# Substitutions in a nanobody against an AsnC/Lrp family protein

The target is a transcription regulator AsnC/Lrp ligand binding domain-containing protein from Thermococci.

Target sequence: MPLGIYILKTVPGKEKEVQKKLLEEFEFDEAYVVTGQFDIIAKIFVPLTRRGFEELKERIAELEGVKEVKYLEAIV

Starting nanobody, numbered sequentially along the chain: QVQLQESGGGLVQPGGSLRLSCAASGSVSSIDNMGWYRQPPGKQREWVATILSDGEIYYADSVKGRFAISRDNAKNTVYLQMNDLKPEDTAVYYCNAVVGGRFSWGQGTQVTVSS

Computed backbone of the complex, before any changes:
Amino acid sequence: MPLGIYILKTVPGKEKEVQKKLLEEFEFDEAYVVTGQFDIIAKIFVPLTRRGFEELKERIAELEGVKEVKYLEAIV
Amino acid sequence: QVQLQESGGGLVQPGGSLRLSCAASGSVSSIDNMGWYRQPPGKQREWVATILSDGEIYYADSVKGRFAISRDNAKNTVYLQMNDLKPEDTAVYYCNAVVGGRFSWGQGTQVTVSS
Repeated sequence: MPLGIYILKTVPGKEKEVQKKLLEEFEFDEAYVVTGQFDIIAKIFVPLTRRGFEELKERIAELEGVKEVKYLEAIV
Repeated sequence: QVQLQESGGGLVQPGGSLRLSCAASGSVSSIDNMGWYRQPPGKQREWVATILSDGEIYYADSVKGRFAISRDNAKNTVYLQMNDLKPEDTAVYYCNAVVGGRFSWGQGTQVTVSS
């Protein structure tokens, strides 16, 4: 099963709202609010093409409270 | 917007076979993948099989070797050939498609495997 990893920067104070949307509205399996240079790490186990993972990233970037999103392709 | 319609469900004896179909209509040109999930009685929906637009195919371990997913691109239709059916395969089977990062679902078709 392919794994998509997304890391996000959010508007300060919006971290838990965005986390909840990823889990409830976007079919994510895991989402964690973290410290450091980014605010959320999220994981989704789903068979998508590379374009499919990019389209999901674009949809996440449109959420209120999201400042930046990056998609990390899992090699293993 | 993609609309999905499943068919081919029914009642079958253990060891039997069924073929499910799922026809996609609407904005079908950008479909990333199509596939099947199932919801057994009293349980959460679980993934079964997926075929990607590039032709790559994935199966859940519980169905490998017994189920085969295929696609007719001209008809925008995905099939699930289910062989050697077991009582634990009893579920509502849902067709799924992913387009533009969004998951679309059909209404489901019942498969019942019983003596």

Every structure and outcome here reflects a computed prediction of the interface, not a laboratory measurement.

## Variant 1: D32I and T50I

With D32I in CDR1 and T50I in CDR2, the nanobody scores below the starting design, which remains the reference. Binder D32 hydrogen-bonds to target T49 and to the backbone of T49 and G52. Isoleucine rests against target T49, R51 and G52, but its side chain cannot make those bonds. Since binder position 50 touches target P47 either way, the lost hydrogen bonds are the likelier cause.

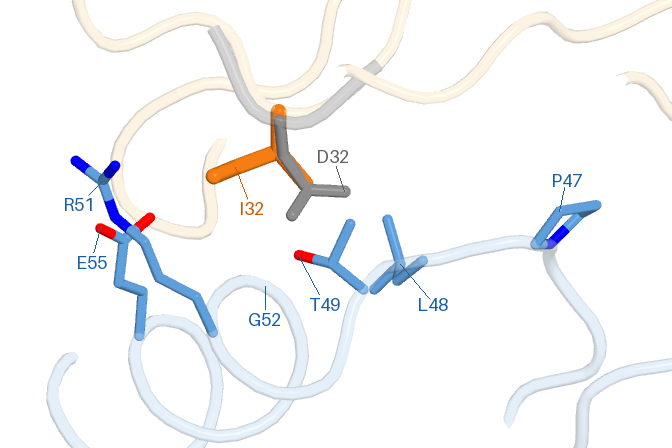
D32I beside target P47, L48, T49, R51 and G52, with the old side chain gray, the new one orange and target residues blue. Each close-up shows one of several predicted models, with close polar atoms joined by dashes; only those that persist from model to model count as bonds in the text.

## Variant 2: T50L and R102T

Pairing T50L in CDR2 with R102T in CDR3 scores level with the reference, so neither is kept. Leucine preserves the contact with target P47, although binder framework residue W47 loses its own contact with that proline. Threonine replaces the close approach of two positive charges, binder R102 and target R59, with a hydrogen bond. The gain and loss may cancel, or both may matter little.

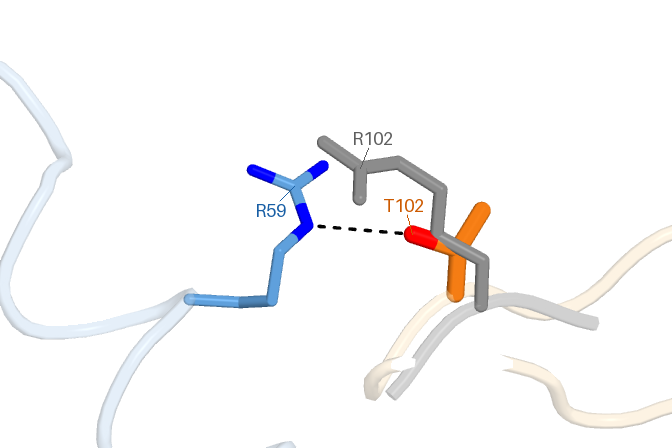
R102T next to target R59.

## Variant 3: N33R, G100L and R102G

N33R in CDR1, together with G100L and R102G in CDR3, scores far below the reference. Originally, binder N33 hydrogen-bonds to the backbone of target P47, G100 makes a backbone hydrogen bond to target E55, and R102 lies against target R59. The variant cannot be placed reliably, so its contacts are unknown. A long, charged arginine may fit poorly at position 33, but the three effects cannot be separated.

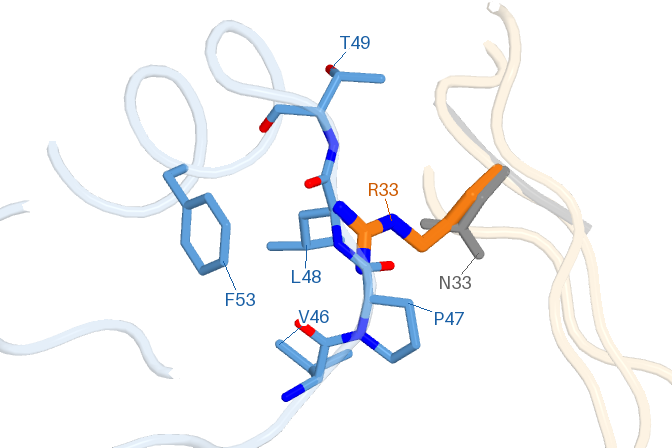
N33R overlaid on the reference pose, near target V46, P47, L48, T49 and F53.

## Variant 4: G100N and R102A

The CDR3 substitutions G100N and R102A score about the same as the reference and are set aside. N100 retains the backbone hydrogen bond to target E55, which evidently does not require glycine. A102 still touches target R59, now without a positive charge. Removing that charge has again brought no net gain, suggesting that the repulsion costs little.

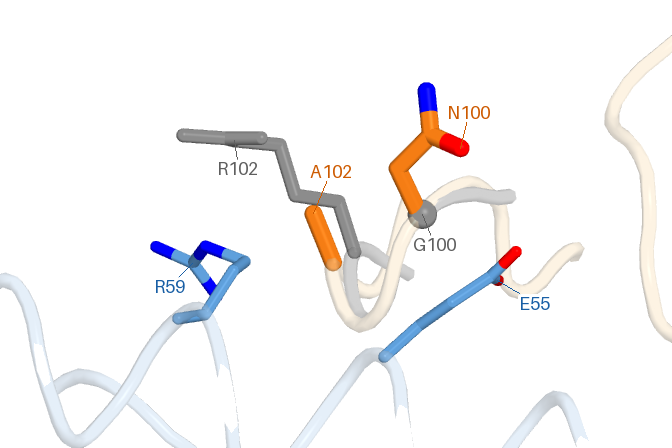
G100N and R102A with target E55 and R59.

## Variant 5: G100A and R102K

At the same CDR3 positions, G100A and R102K score on a par with the reference, which stays in place. Alanine keeps the backbone bond to target E55, and lysine lies against target R59 as arginine did. Both binder positions seem to accept several side chains while preserving these contacts.

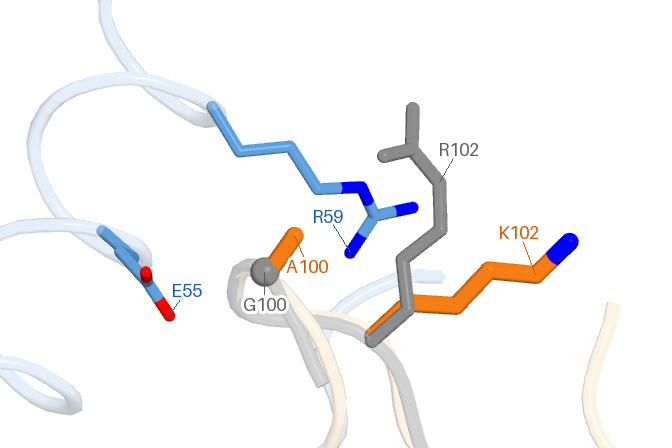
G100A and R102K with target E55 and R59.

## Variant 6: G101R, R102K and F103W

Changing three consecutive CDR3 residues through G101R, R102K and F103W puts the variant far below the reference. Binder G101 normally makes a backbone hydrogen bond to target R59, while F103 sits against target E27 and V46. No dependable arrangement emerges after the change. Because R102K is tolerated in variant 5, suspicion falls on the larger side chains at 101 and 103.

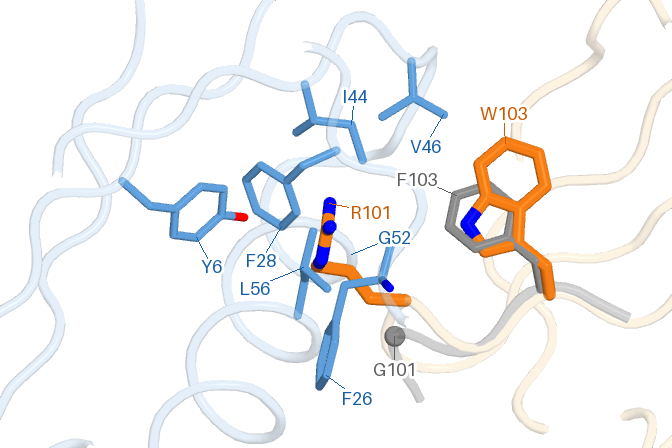
G101R and F103W overlaid on the reference pose, among target F26, I44, V46, G52 and L56.

## Variant 7: L52M, S53L and G101W

This variant combines L52M and S53L in CDR2 with G101W in CDR3, and scores far below the reference. Binder L52 originally covers target P47, L48 and T49, whereas S53 only grazes T49. The new complex is too uncertain to assign contacts. Tryptophan may not fit where glycine brings the binder backbone up to target R59, although the CDR2 changes could also contribute.

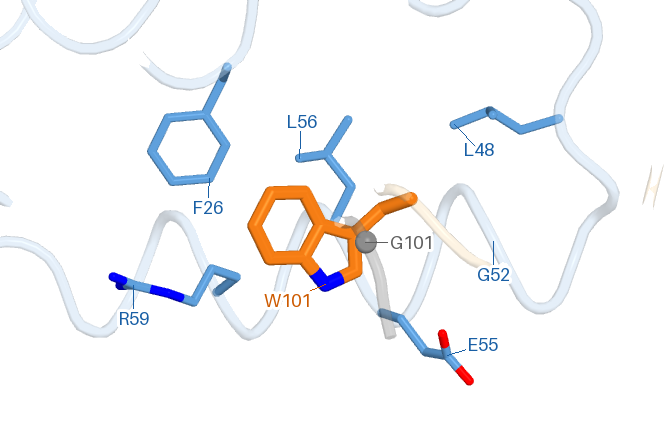
G101W among target F26, L48, G52, E55, L56 and R59.

## Variant 8: Y58M and F103Y

Y58M in CDR2 and F103Y in CDR3 also score far below the reference. Both alter aromatic contacts: binder Y58 meets target P2 and P47, and F103 meets target E27 and V46. Aromatic rings stack well on proline, so methionine may be a poor replacement, while the added hydroxyl at 103 may be awkward to bury. With the variant's placement unresolved, either explanation remains possible.

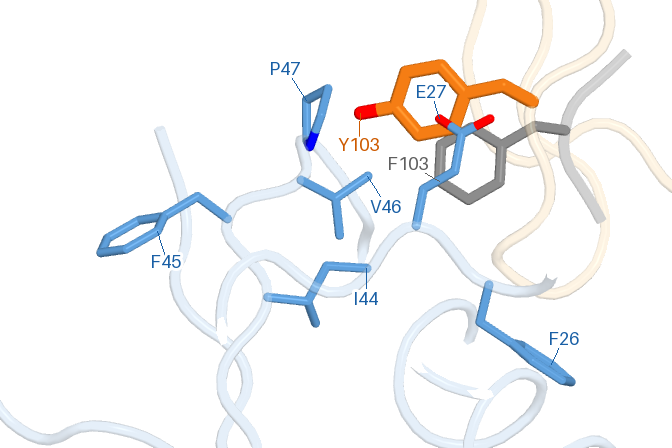
F103Y near target F26, E27, I44 and V46.

## Variant 9: T50D and F103P

Introducing T50D in CDR2 and F103P in CDR3 drops the design far below the reference, with no trustworthy model of the complex. Aspartate would put a charge beside nonpolar target P47, which threonine, isoleucine and leucine all contact from this position. Proline removes the aromatic ring lying against target E27 and V46 and constrains the binder backbone. Either change could be responsible.

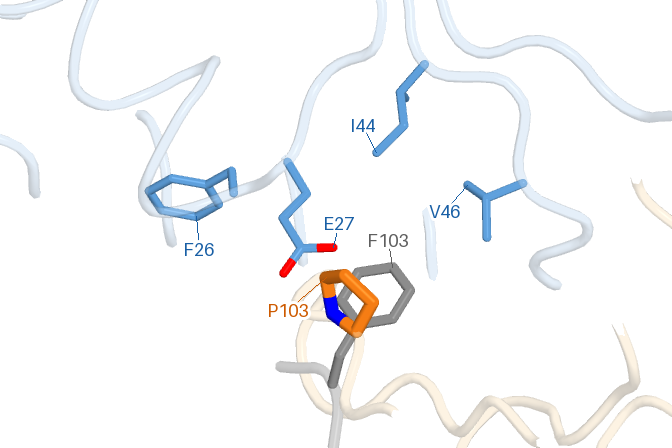
F103P with target F26, E27, I44 and V46.

## Variant 10: D32E and V98T

The nanobody carrying D32E in CDR1 and V98T in CDR3 scores far below the reference, and its position on the target is uncertain. Glutamate keeps the charge of D32, but its extra carbon may spoil the hydrogen bonds to target T49 and G52. Threonine keeps the shape of V98 but would bring a hydroxyl toward hydrophobic target L48. Even chemically conservative changes can be costly together.

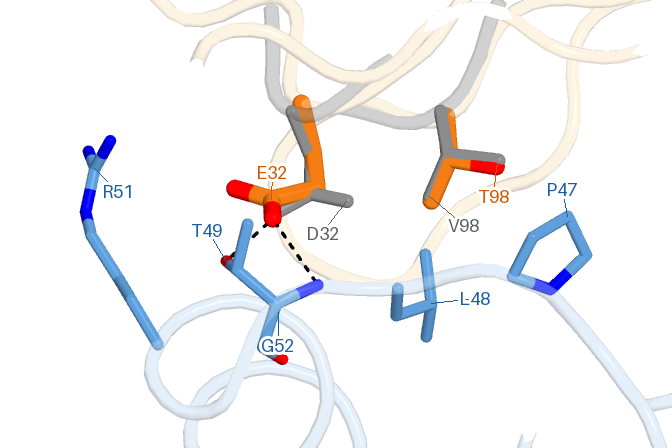
D32E and V98T beside target P47, L48, T49, R51 and G52.

## Variant 11: D32E, Y58G and G100L

One substitution in each CDR, namely D32E, Y58G and G100L, leaves the variant far below the reference. No clear interface is predicted. Glycine deletes the ring that covers target P2 and P47, and glutamate again may misplace the bonds around target T49. D32E and G100L each appear in an earlier low-scoring variant, but neither is tested alone.

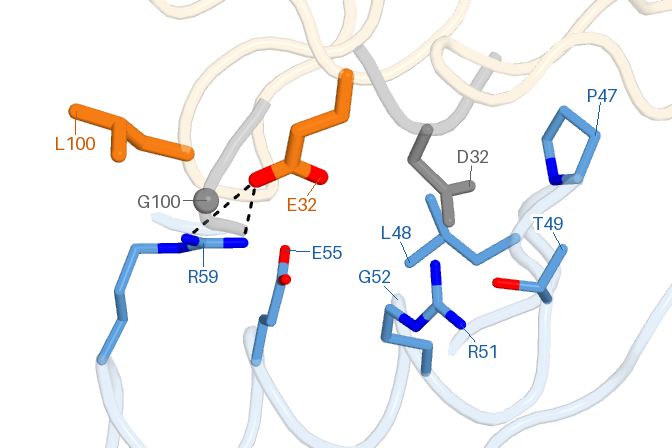
D32E and G100L with target L48, T49, G52, E55 and R59.

## Variant 12: D32V and D54K

D32V in CDR1 with D54K in CDR2 scores far below the reference and yields no reliable docking arrangement. Valine cannot reproduce the side-chain hydrogen bonds from binder D32 to target T49 and G52. Binder D54 only brushes target T49, making position 32 the stronger suspect, although the charge reversal at 54 could matter too.

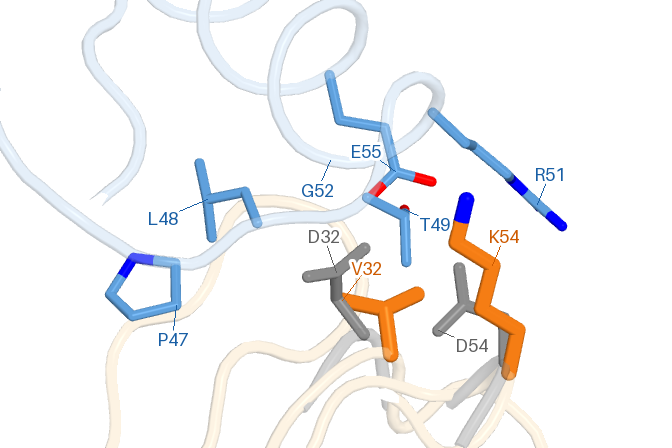
D32V and D54K overlaid on the reference pose, near target L48, T49, R51 and G52.

## Variant 13: S30G and G100R

S30G in CDR1 with G100R in CDR3 scores above the reference, and both are carried forward. Binder position 30 has no consistent target contact before or after, and R100 makes the same backbone bond to target E55 as glycine. The gains appear elsewhere: binder D32 now rests against target G52, and framework W105 against target E27. The loops may settle differently, but the edited residues' own contacts do not explain the improvement.

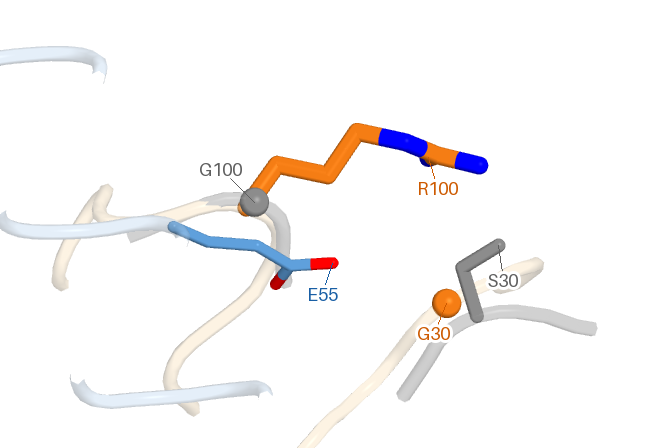
G100R and S30G, shown with target E55.

## Variant 14: N33M, D54S and V98L

Adding N33M in CDR1, D54S in CDR2 and V98L in CDR3 scores above variant 13, so this design becomes the reference. M33 trades a hydrogen bond to the backbone of target P47 for contact with target L48. L98 keeps the contact with L48 and also reaches target G52. Binder S54 still only skims target T49, and binder D32 no longer touches L48. Better hydrophobic coverage of that leucine is a plausible explanation, though no single substitution can take the credit.

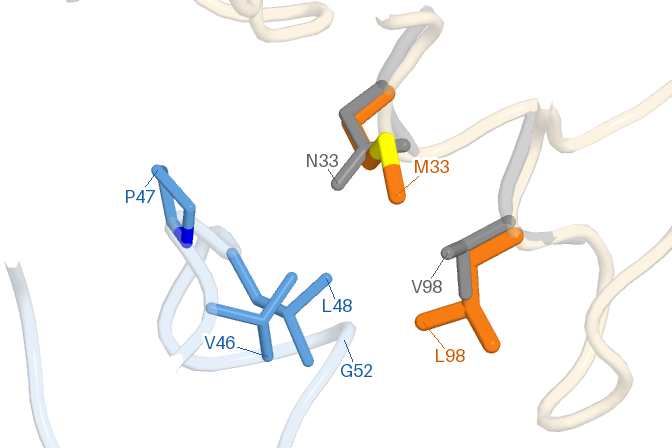
N33M and V98L around target V46, P47, L48 and G52.

## Variant 15: D32Y and L98F

Against the updated reference, D32Y in CDR1 and L98F in CDR3 score far below. Binder D32 and L98 both approach target G52, so two aromatic rings could crowd this spot, and tyrosine is unlikely to reproduce the aspartate's hydrogen bonds. The predicted complex is too doubtful to confirm either idea.

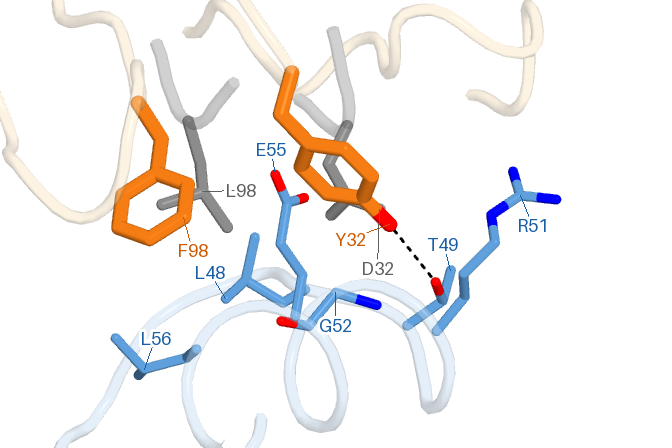
D32Y and L98F near target L48, T49, G52, E55 and L56.

## Variant 16: D32Y and G101E

Combining D32Y in CDR1 with G101E in CDR3 likewise scores far below the reference, without a settled orientation on the target. The changes threaten the bonds to target T49 and G52 and the backbone bond to target R59. Glutamate might seem a good partner for that arginine, but positive, aromatic and negative replacements of G101 all appear in low-scoring combinations. Space or backbone flexibility may matter more than charge.

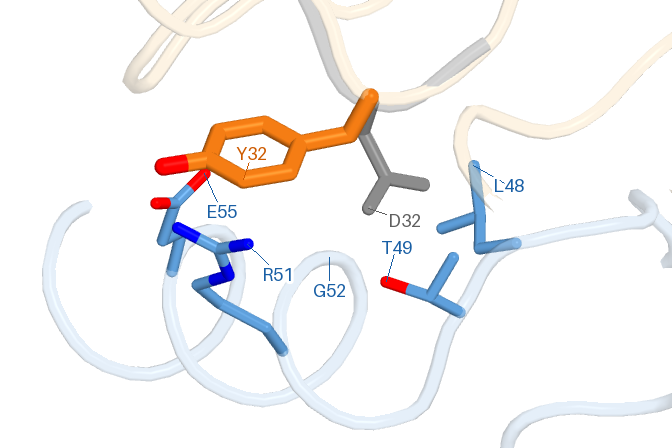
D32Y overlaid on the reference pose, beside target L48, T49, R51, G52 and E55.

## Variant 17: R100Y, G101W and F103H

The CDR3 substitutions R100Y, G101W and F103H score far below the reference. The original residues supply backbone bonds to target E55 and R59 and a ring against target E27, I44 and V46; their replacements cannot be located with confidence. Bulk at 101 and a more polar ring at 103 fit earlier suspicions, though tyrosine at 100 may also contribute.

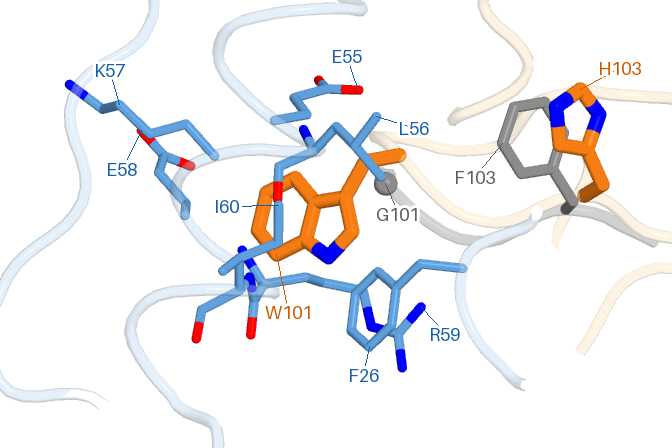
G101W and F103H overlaid on the reference pose, near target F26, E55, L56 and R59.

## The final design

Variant 14 is the best design overall. It carries S30G, N33M, D54S, V98L and G100R, scores far above the starting nanobody and has a confidently predicted interface.

Final sequence: QVQLQESGGGLVQPGGSLRLSCAASGSVSGIDMMGWYRQPPGKQREWVATILSSGEIYYADSVKGRFAISRDNAKNTVYLQMNDLKPEDTAVYYCNALVRGRFSWGQGTQVTVSS

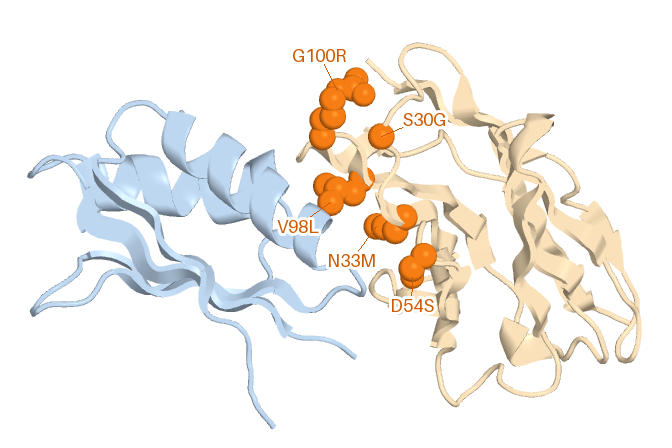
The final complex, with the target pale blue, the binder pale orange and side chains that differ from the start as orange spheres.

## What this target wants from a binder

The predictions favor a largely hydrophobic surface around the target's P47 and L48 loop. Binder W47, T50, L52 and Y58 surround the proline, while M33, L52 and L98 cover the leucine. Beside them, they favor aspartate at binder position 32 for hydrogen bonds to target T49 and G52.

In CDR3, the favored residues are glycine at 101, with its backbone bond to target R59, and phenylalanine at 103, against target E27, I44 and V46. The binder framework also engages E27, through a salt bridge from R45 and a hydrogen bond from W105. Binder positions 100 and 102 appear more permissive, with arginine at 100 favored in combination with glycine at 30.

The predictions argue against replacing binder D32, G101 or F103, and more tentatively against removing the Y58 ring, putting charge at 33 or 50, or using a polar or aromatic residue at 98. Every variant changes several residues, so these preferences are inferred from combinations.